An arginine, set in a strand that a binder could pair with, was the most distinctive residue of this site on a thioesterase domain-containing protein from Microbotryum.

Target sequence: MTAIVPYGVVYPEKYHADRKAATEIATQLGFKEETFIEVTVQWGDQDPNVHLNNAMYYKYLEAGRGAYVRSITRKLDAPTAKAINQGAQGRGLVVGQVMNRFERPVYAPDHLLIAHRATQVAKKKFVLTSVIVSFDQRARVCSGEAIMVGFDYDNHKGAELPNGLYPLIEREISDAAQTIAAAQGSKAKL

Starting minibinder, 63 residues: MNIEVFYENGFYYVQATIEYYSSKGYLVTDFAERKSIDKEEVPKIVEEIIEYFEKILEEEEEQ

Predicted starting complex, target first:
């Protein structure tokens, strides 16, 4: 049975093949599919230079960070998760630093896979590493990092990470390391 | 190089962008953002971001 596609699309199998390839690229780099988001690049997202507007990349990465944080905080008690995800009161997180590299231009039409994972953790902060994978190019088009900082919204100052988050992030880092090692071991065996 | 400093919701933001061609010929944009609750950190943050971008440019020229 052929999948239902938008009017005028002839090759639904190409979309699914591209999605599979993009997913494989991200998962082999240690990113978890449950934290991915997918964005459709629309004609209006391009600037006058006929490639994706850089401001849209920032927005996609921000959305992906939100999805990552929501995914991992489901494993925390409900009040802690709420404080983190609302970012308005109590002990939460702020994005203290972001560094992104947009390595290849992206053009409509395309789909982008946005992924984040933790790579370092300390008592007061952790680092999220990110990638954007283009379906059309079957390649990474963006890499980046964000430093997530524990924050006390009530006193407007830095703080330790919310309770339970540090050991949770440690597990996420360990899981990713095992996935990367397994992927590399398979390639080395060949 | 473009650097913007602004204050919003209790934070000082420093946002910066640089564009250059990579050694592979692609137009690359690097973005950096730092925020701080201390305005006295802003000059140091600006200096650190400039040094970061300069290091990237030097590495690309060496390739």
């Amino acid at each position: 049975m052929t999948a239902i596609v938008p009017y005028g699309v002839v090759y639904p199998e190409k979309y699914h093949a591209d999605r599979k390839a993009a997913t494989e690229i991200a998962t082999q780099l240690g990113f978890k599919e449950e934290t991915f988001i997918e964005v459709t690049v629309q004609w209006g997202d391009q600037d006058p230079n006929v490639h994706l507007n850089n401001a849209m990349y920032y927005k996609y990465l921000e959305a992906g960070r939100g999805a990552y944080v929501r995914s991992i905080t489901r494993k925390l008690d409900a009040p802690t998760a709420k404080a983190i995800n609302q970012g308005a009161q109590g002990r939460g997180l702020v994005v203290g630093q972001v560094m992104n590299r947009f390595e290849r231009p992206v053009y409509a039409p395309d789909h982008l896979l946005i992924a984040h994972r933790a790579t370092q953790v300390a008592k007061k902060k952790f680092v999220l590493t990110s990638v954007i994978v283009s379906f059309d190019q079957r390649a990474r088009v963006c890499s980046g990092e964000a430093i997530m900082v524990g924050f006390d919204y009530d006193n407007h100052k830095g703080a330790e990470l919310p309770n339970g988050l540090y050991p949770l992030i440690e597990r996420e880092i360990s899981d990713a390391a095992q996935t990367i090692a397994a992927a590399q071991g398979s390639k080395a065996k060949l | 190089m473009n650097i913007e400093v602004f204050y919003e919701n209790g934070f000082y933001y420093v946002q910066a962008t640089i564009e250059y061609y990579s050694s592979k010929g692609y137009l690359v944009t690097d973005f950096a953002e730092r925020k701080s609750i201390d305005k006295e950190e802003v000059p140091k943050i600006v200096e650190e971001i400039i040094e970061y971008f300069e290091k990237i440019l030097e590495e690309e020229e060496e390739q």

The binder's third strand formed backbone hydrogen bonds with the target's Gly96, Val98, Asn100 and Phe102, while binder Tyr20, Val28, Asp30 and Glu60 surrounded the arginine, Arg101. Every structure and change in binding described here was computed, and none was checked by measurement. Each variant was built from the incumbent, the best design up to that point.

## Variant 1

With Phe11 to Leu and Tyr20 to Met, predicted recognition of the target was far poorer than in the incumbent. Phe11 had rested against the target's Val94, Phe151 and His156, and Tyr20 had hydrogen-bonded to Arg101. No reliable pose emerged, but leucine offers less surface and methionine lacks the hydroxyl, so either could have mattered.

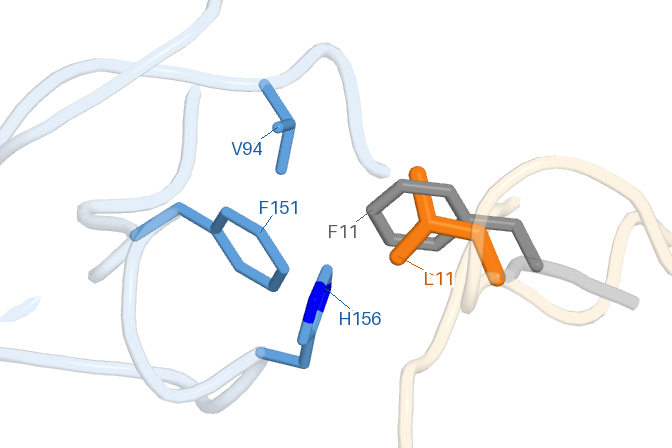
Phe11 to Leu near Val94, Phe151 and His156, with the old side chain gray, the new one orange and target residues blue. Dashes in these pictures mark polar contacts in a single prediction; some don't hold up in repeat predictions, and the text doesn't count them.

## Variant 2

By the model's reckoning, Tyr20 to Gln, Phe31 to Glu and Ile37 to Tyr made a much weaker binder. Its placement was uncertain. Phe31 had lain against the target's Tyr58 and Val98, a hydrophobic surface probably ill suited to a carboxylate. Tyr20's bond to Arg101 and Ile37's fit against Phe151, His156 and Lys157 were also at stake.

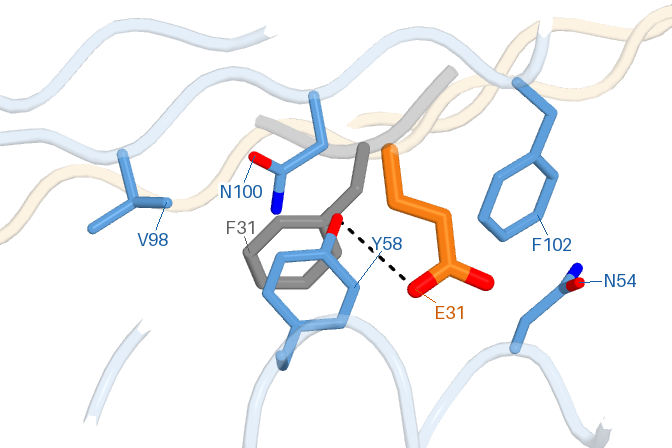
Phe31 to Glu, with the target's Tyr58, Val98 and Phe102.

## Variant 3

For predicted binding, Tyr26 to Ser with Thr29 to Tyr was very harmful. Tyr26 had leaned on the target's Arg104, while Thr29 had touched Phe102 and hydrogen-bonded to Asn54. The complex could not be modelled with confidence; serine may have been too short, or tyrosine too bulky.

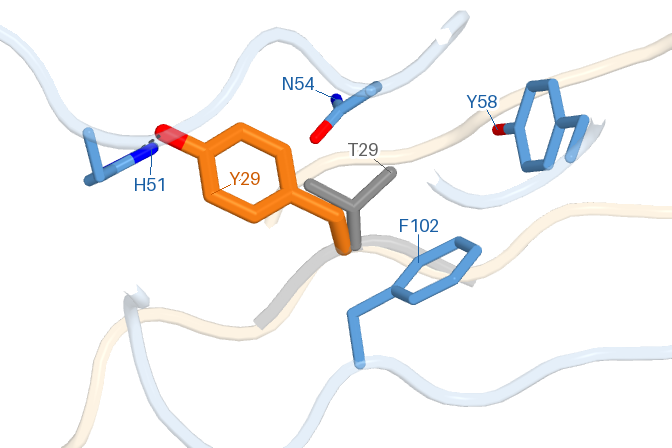
Thr29 to Tyr, with the target's Asn54, Tyr58 and Phe102.

## Variant 4

Under Tyr20 to Glu and Phe31 to Leu, computed affinity fell steeply. No dependable pose showed whether the glutamate reached the target's Arg101. Leucine kept position 31 hydrophobic, but perhaps could not replace a ring against Tyr58 and Val98.

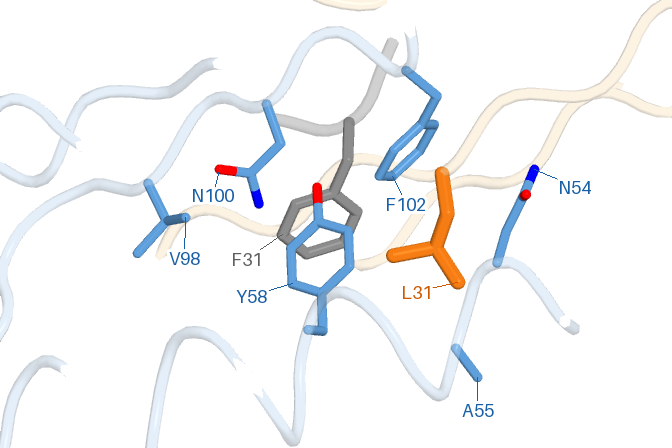
Phe31 to Leu, with the target's Tyr58, Val98 and Phe102.

## Variant 5

With Asn9 to His and Ile37 to Asp, predicted recognition was poorer than in the incumbent. Asn9 had only grazed the target's His156, whereas Ile37 had nestled against Phe151, His156 and Lys157. Charge beside Phe151 was a plausible cause, although the pose was unresolved.

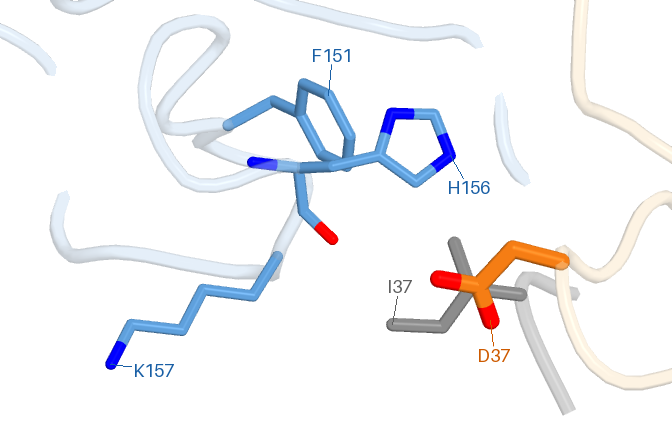
Ile37 to Asp, with the target's Phe151, His156 and Lys157.

## Variant 6

The model judged Ala32 to Met with Glu33 to Gln a stronger binder than the incumbent. Alanine had scarcely reached the target's Val98 and Met99, but the longer methionine settled against Met99, probably burying more hydrophobic surface. Gln33 preserved the backbone bond to Val98. Both substitutions were carried forward.

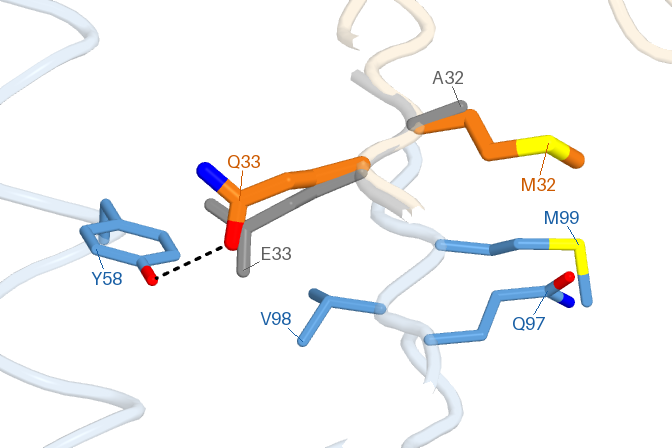
Ala32 to Met and Glu33 to Gln, with the target's Val98 and Met99.

## Variant 7

Together, Tyr20 to Gln, Arg34 to Thr and Lys35 to Leu were predicted to be very harmful to binding. The original side chains had hydrogen-bonded to the target's Arg101, Gln97 and Val95 backbone, respectively. Leucine could not supply the last of these bonds, but without a trustworthy pose the cause stayed open.

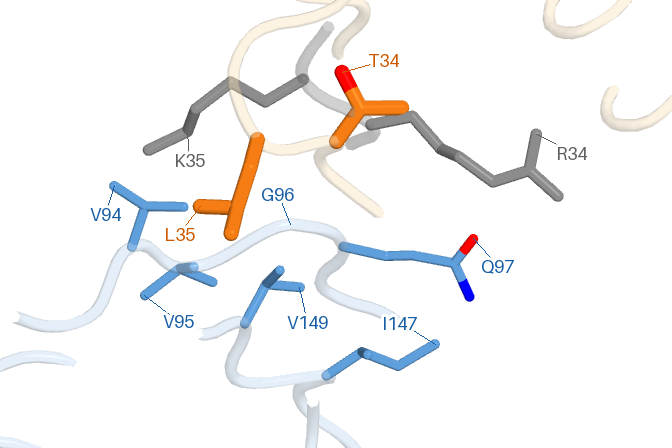
Arg34 to Thr and Lys35 to Leu, laid onto the earlier design's pose near the target's Val95, Gly96 and Gln97.

## Variant 8

Under Arg34 to Ile, Ile37 to Leu and Tyr52 to Thr, computed affinity rose. Ile34 stayed against the target's Gln97 without arginine's hydrogen bond, and Leu37 kept Phe151 and His156 but released Lys157. Thr52 left Met99, which binder Phe53 now touched instead. That exchange, or isoleucine's preference for strands, may have helped. All three substitutions entered the incumbent.

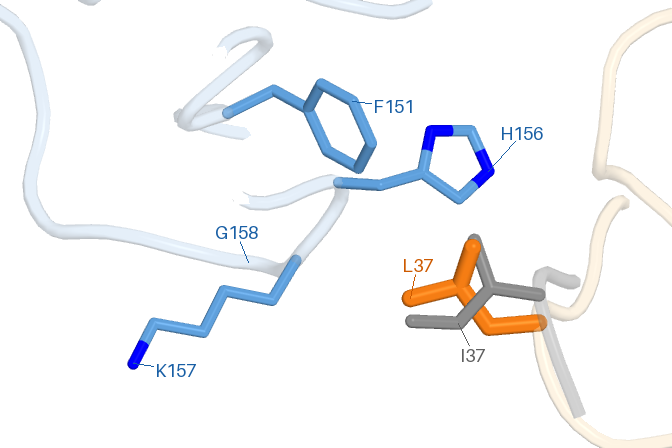
Ile37 to Leu, with the target's Phe151, His156 and Lys157.

## Variant 9

With Phe31 to Val and Met32 to Tyr, predicted recognition was far poorer. Val31 retained the backbone bond to the target's Asn100 but traded Tyr58 and Val98 for Asn54 and Phe102. Tyr32 still met Met99, although binder Phe53 no longer did. Strand pairing alone seemed unable to make up for the lost aromatic contacts.

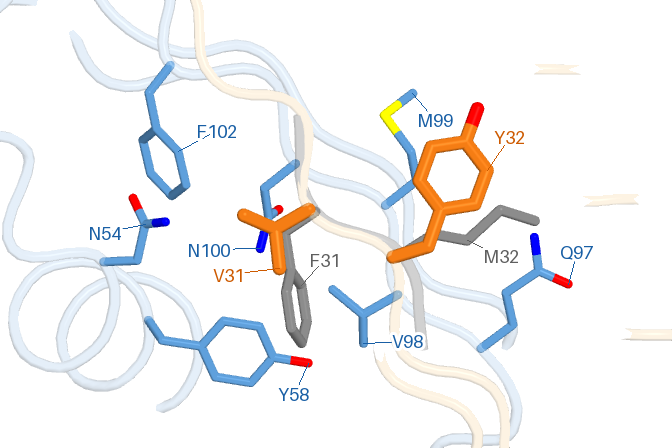
Phe31 to Val and Met32 to Tyr, with the target's Tyr58, Val98, Met99 and Phe102.

## Variant 10

By the model's reckoning, Thr17 to Trp, Tyr26 to Phe and Asp30 to Ser gave a far weaker binder. No credible pose was found. Serine could not reproduce Asp30's salt bridge to the target's Arg101. Tryptophan also added bulk where Thr17 had just brushed Tyr58, and the ring beside Arg104 lost its hydroxyl.

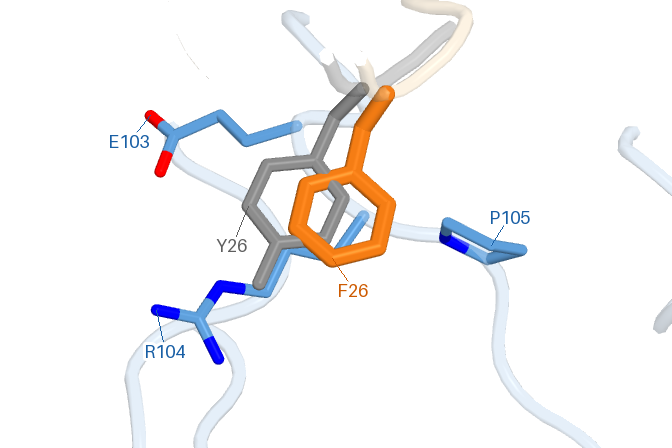
Tyr26 to Phe, laid onto the earlier design's pose near the target's Glu103, Arg104 and Pro105.

## Variant 11

For predicted binding, Phe31 to Tyr, Gln33 to Thr and Lys35 to Glu were very damaging. The docking was uncertain. An added hydroxyl may have fitted poorly by the target's Tyr58 and Val98, and glutamate could not donate lysine's hydrogen bond to the Val95 backbone. Gln33 had bonded to Val98 only through its backbone.

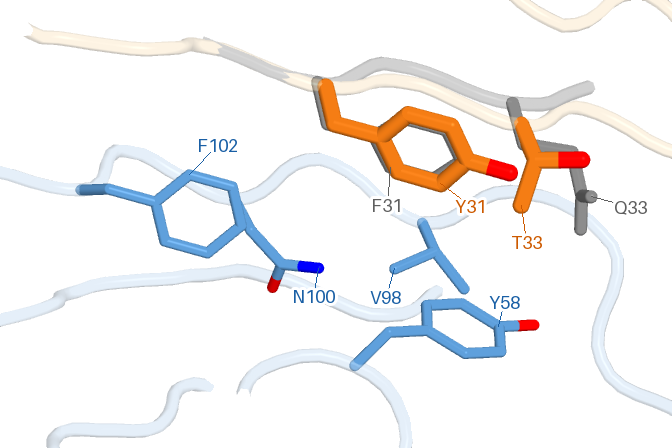
Phe31 to Tyr and Gln33 to Thr, with the target's Tyr58 and Val98.

## Variant 12

Under Val28 to Asn, Leu37 to Met and Glu48 to Tyr, computed affinity went down. Asn28 stayed by the target's Arg101 but lost Glu103, and binder Phe53 left Met99. These losses may have outweighed new contacts from Met37 to Lys157 and from binder Lys35 to Gly96. Position 48 still only skimmed Gln97.

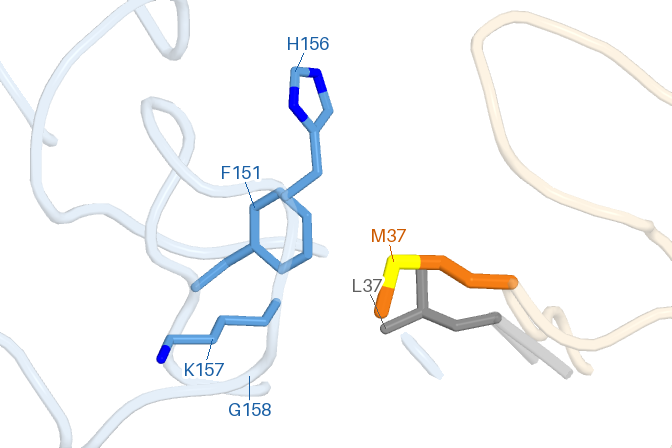
Leu37 to Met, with the target's Phe151, His156 and Lys157.

## Variant 13

With Asp30 to Asn, Phe31 to Leu and Met32 to Arg, predicted recognition was poorer. Neutral Asn30 lost both the salt bridge to the target's Arg101 and contact with Met99, while Leu31 exchanged Tyr58 and Val98 for Phe102. Binder Leu37 and Phe53 also slipped from Phe151 and Met99, respectively. New hydrogen bonds, Arg32 to Gln97 and Gln33 to Tyr58, apparently did not compensate.

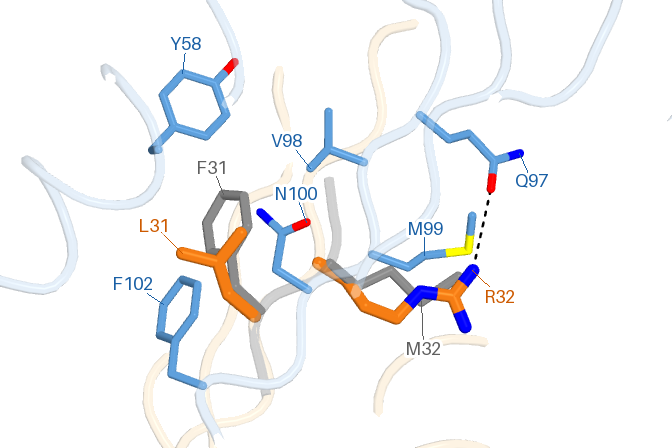
Phe31 to Leu and Met32 to Arg, with the target's Tyr58, Gln97, Met99 and Phe102.

## Variant 14

The model rated Phe11 to Trp with Lys24 to Glu a stronger binder than the incumbent. The larger ring spanned the target's Val94 and Phe151, giving up His156. Lys24 had made no lasting contact, whereas Glu24 formed a salt bridge with Arg104, and neighboring Tyr26 reached Pro105. Either substitution could explain the gain, and both were kept.

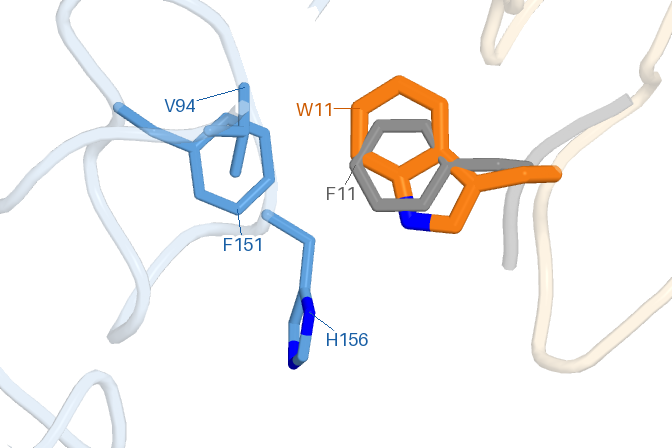
Phe11 to Trp, with the target's Val94, Phe151 and His156.

## Variant 15

For predicted binding, Trp11 to Met with Asp30 to Glu was harmful. Met11 touched the target's Phe151 but not Val94. Glu30 preserved the salt bridge to Arg101 but lost Met99. Side-chain shape therefore seemed to matter even with hydrophobicity and charge conserved.

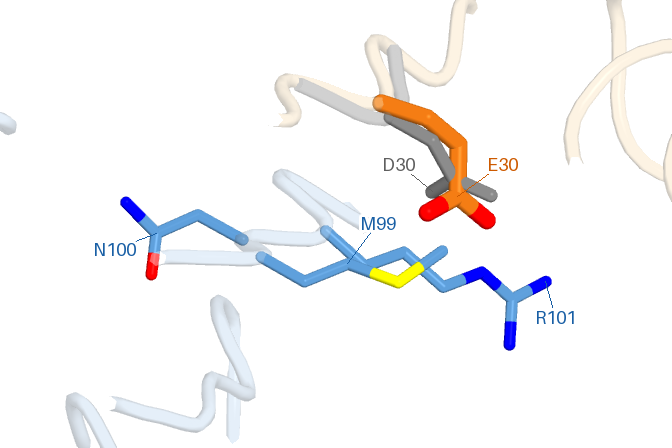
Asp30 to Glu, with the target's Met99, Asn100 and Arg101.

## What the target wanted

Variant 14, which also carried the substitutions of variants 6 and 8, was the best design. It had a confidently modelled interface and was predicted to bind far better than the start.

Final sequence: MNIEVFYENGWYYVQATIEYYSSEGYLVTDFMQIKSLDKEEVPKIVEEIIETFEKILEEEEEQ

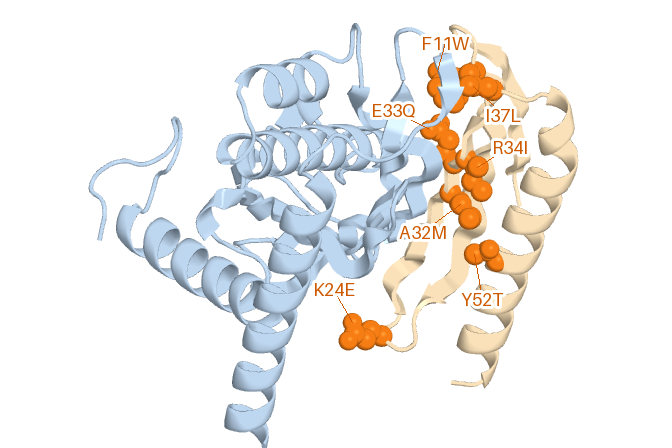
The final complex, with the target pale blue, the binder pale orange and side chains that differ from the start as orange spheres.

The predictions favored a binder strand paired with the target from Gly96 to Phe102, with hydrophobic side chains along it: Phe31 against Tyr58 and Val98, Met32 and the helical Phe53 against Met99, and Ile34 against Gln97. At one end, the target's Phe151 suited a large aromatic at binder position 11 and leucine at 37. At the other, the target's arginines suited an acid and a tyrosine each: Asp30 and Tyr20 for Arg101, Glu24 and Tyr26 for Arg104.

The predictions disfavored every variant that replaced Tyr20, Tyr26, Phe31, Asp30 or Lys35, along with those placing a nonaromatic residue at 11, aspartate at 37 or tyrosine at 29. Because substitutions always came in groups, these preferences remained inferences, best supported for keeping phenylalanine at 31.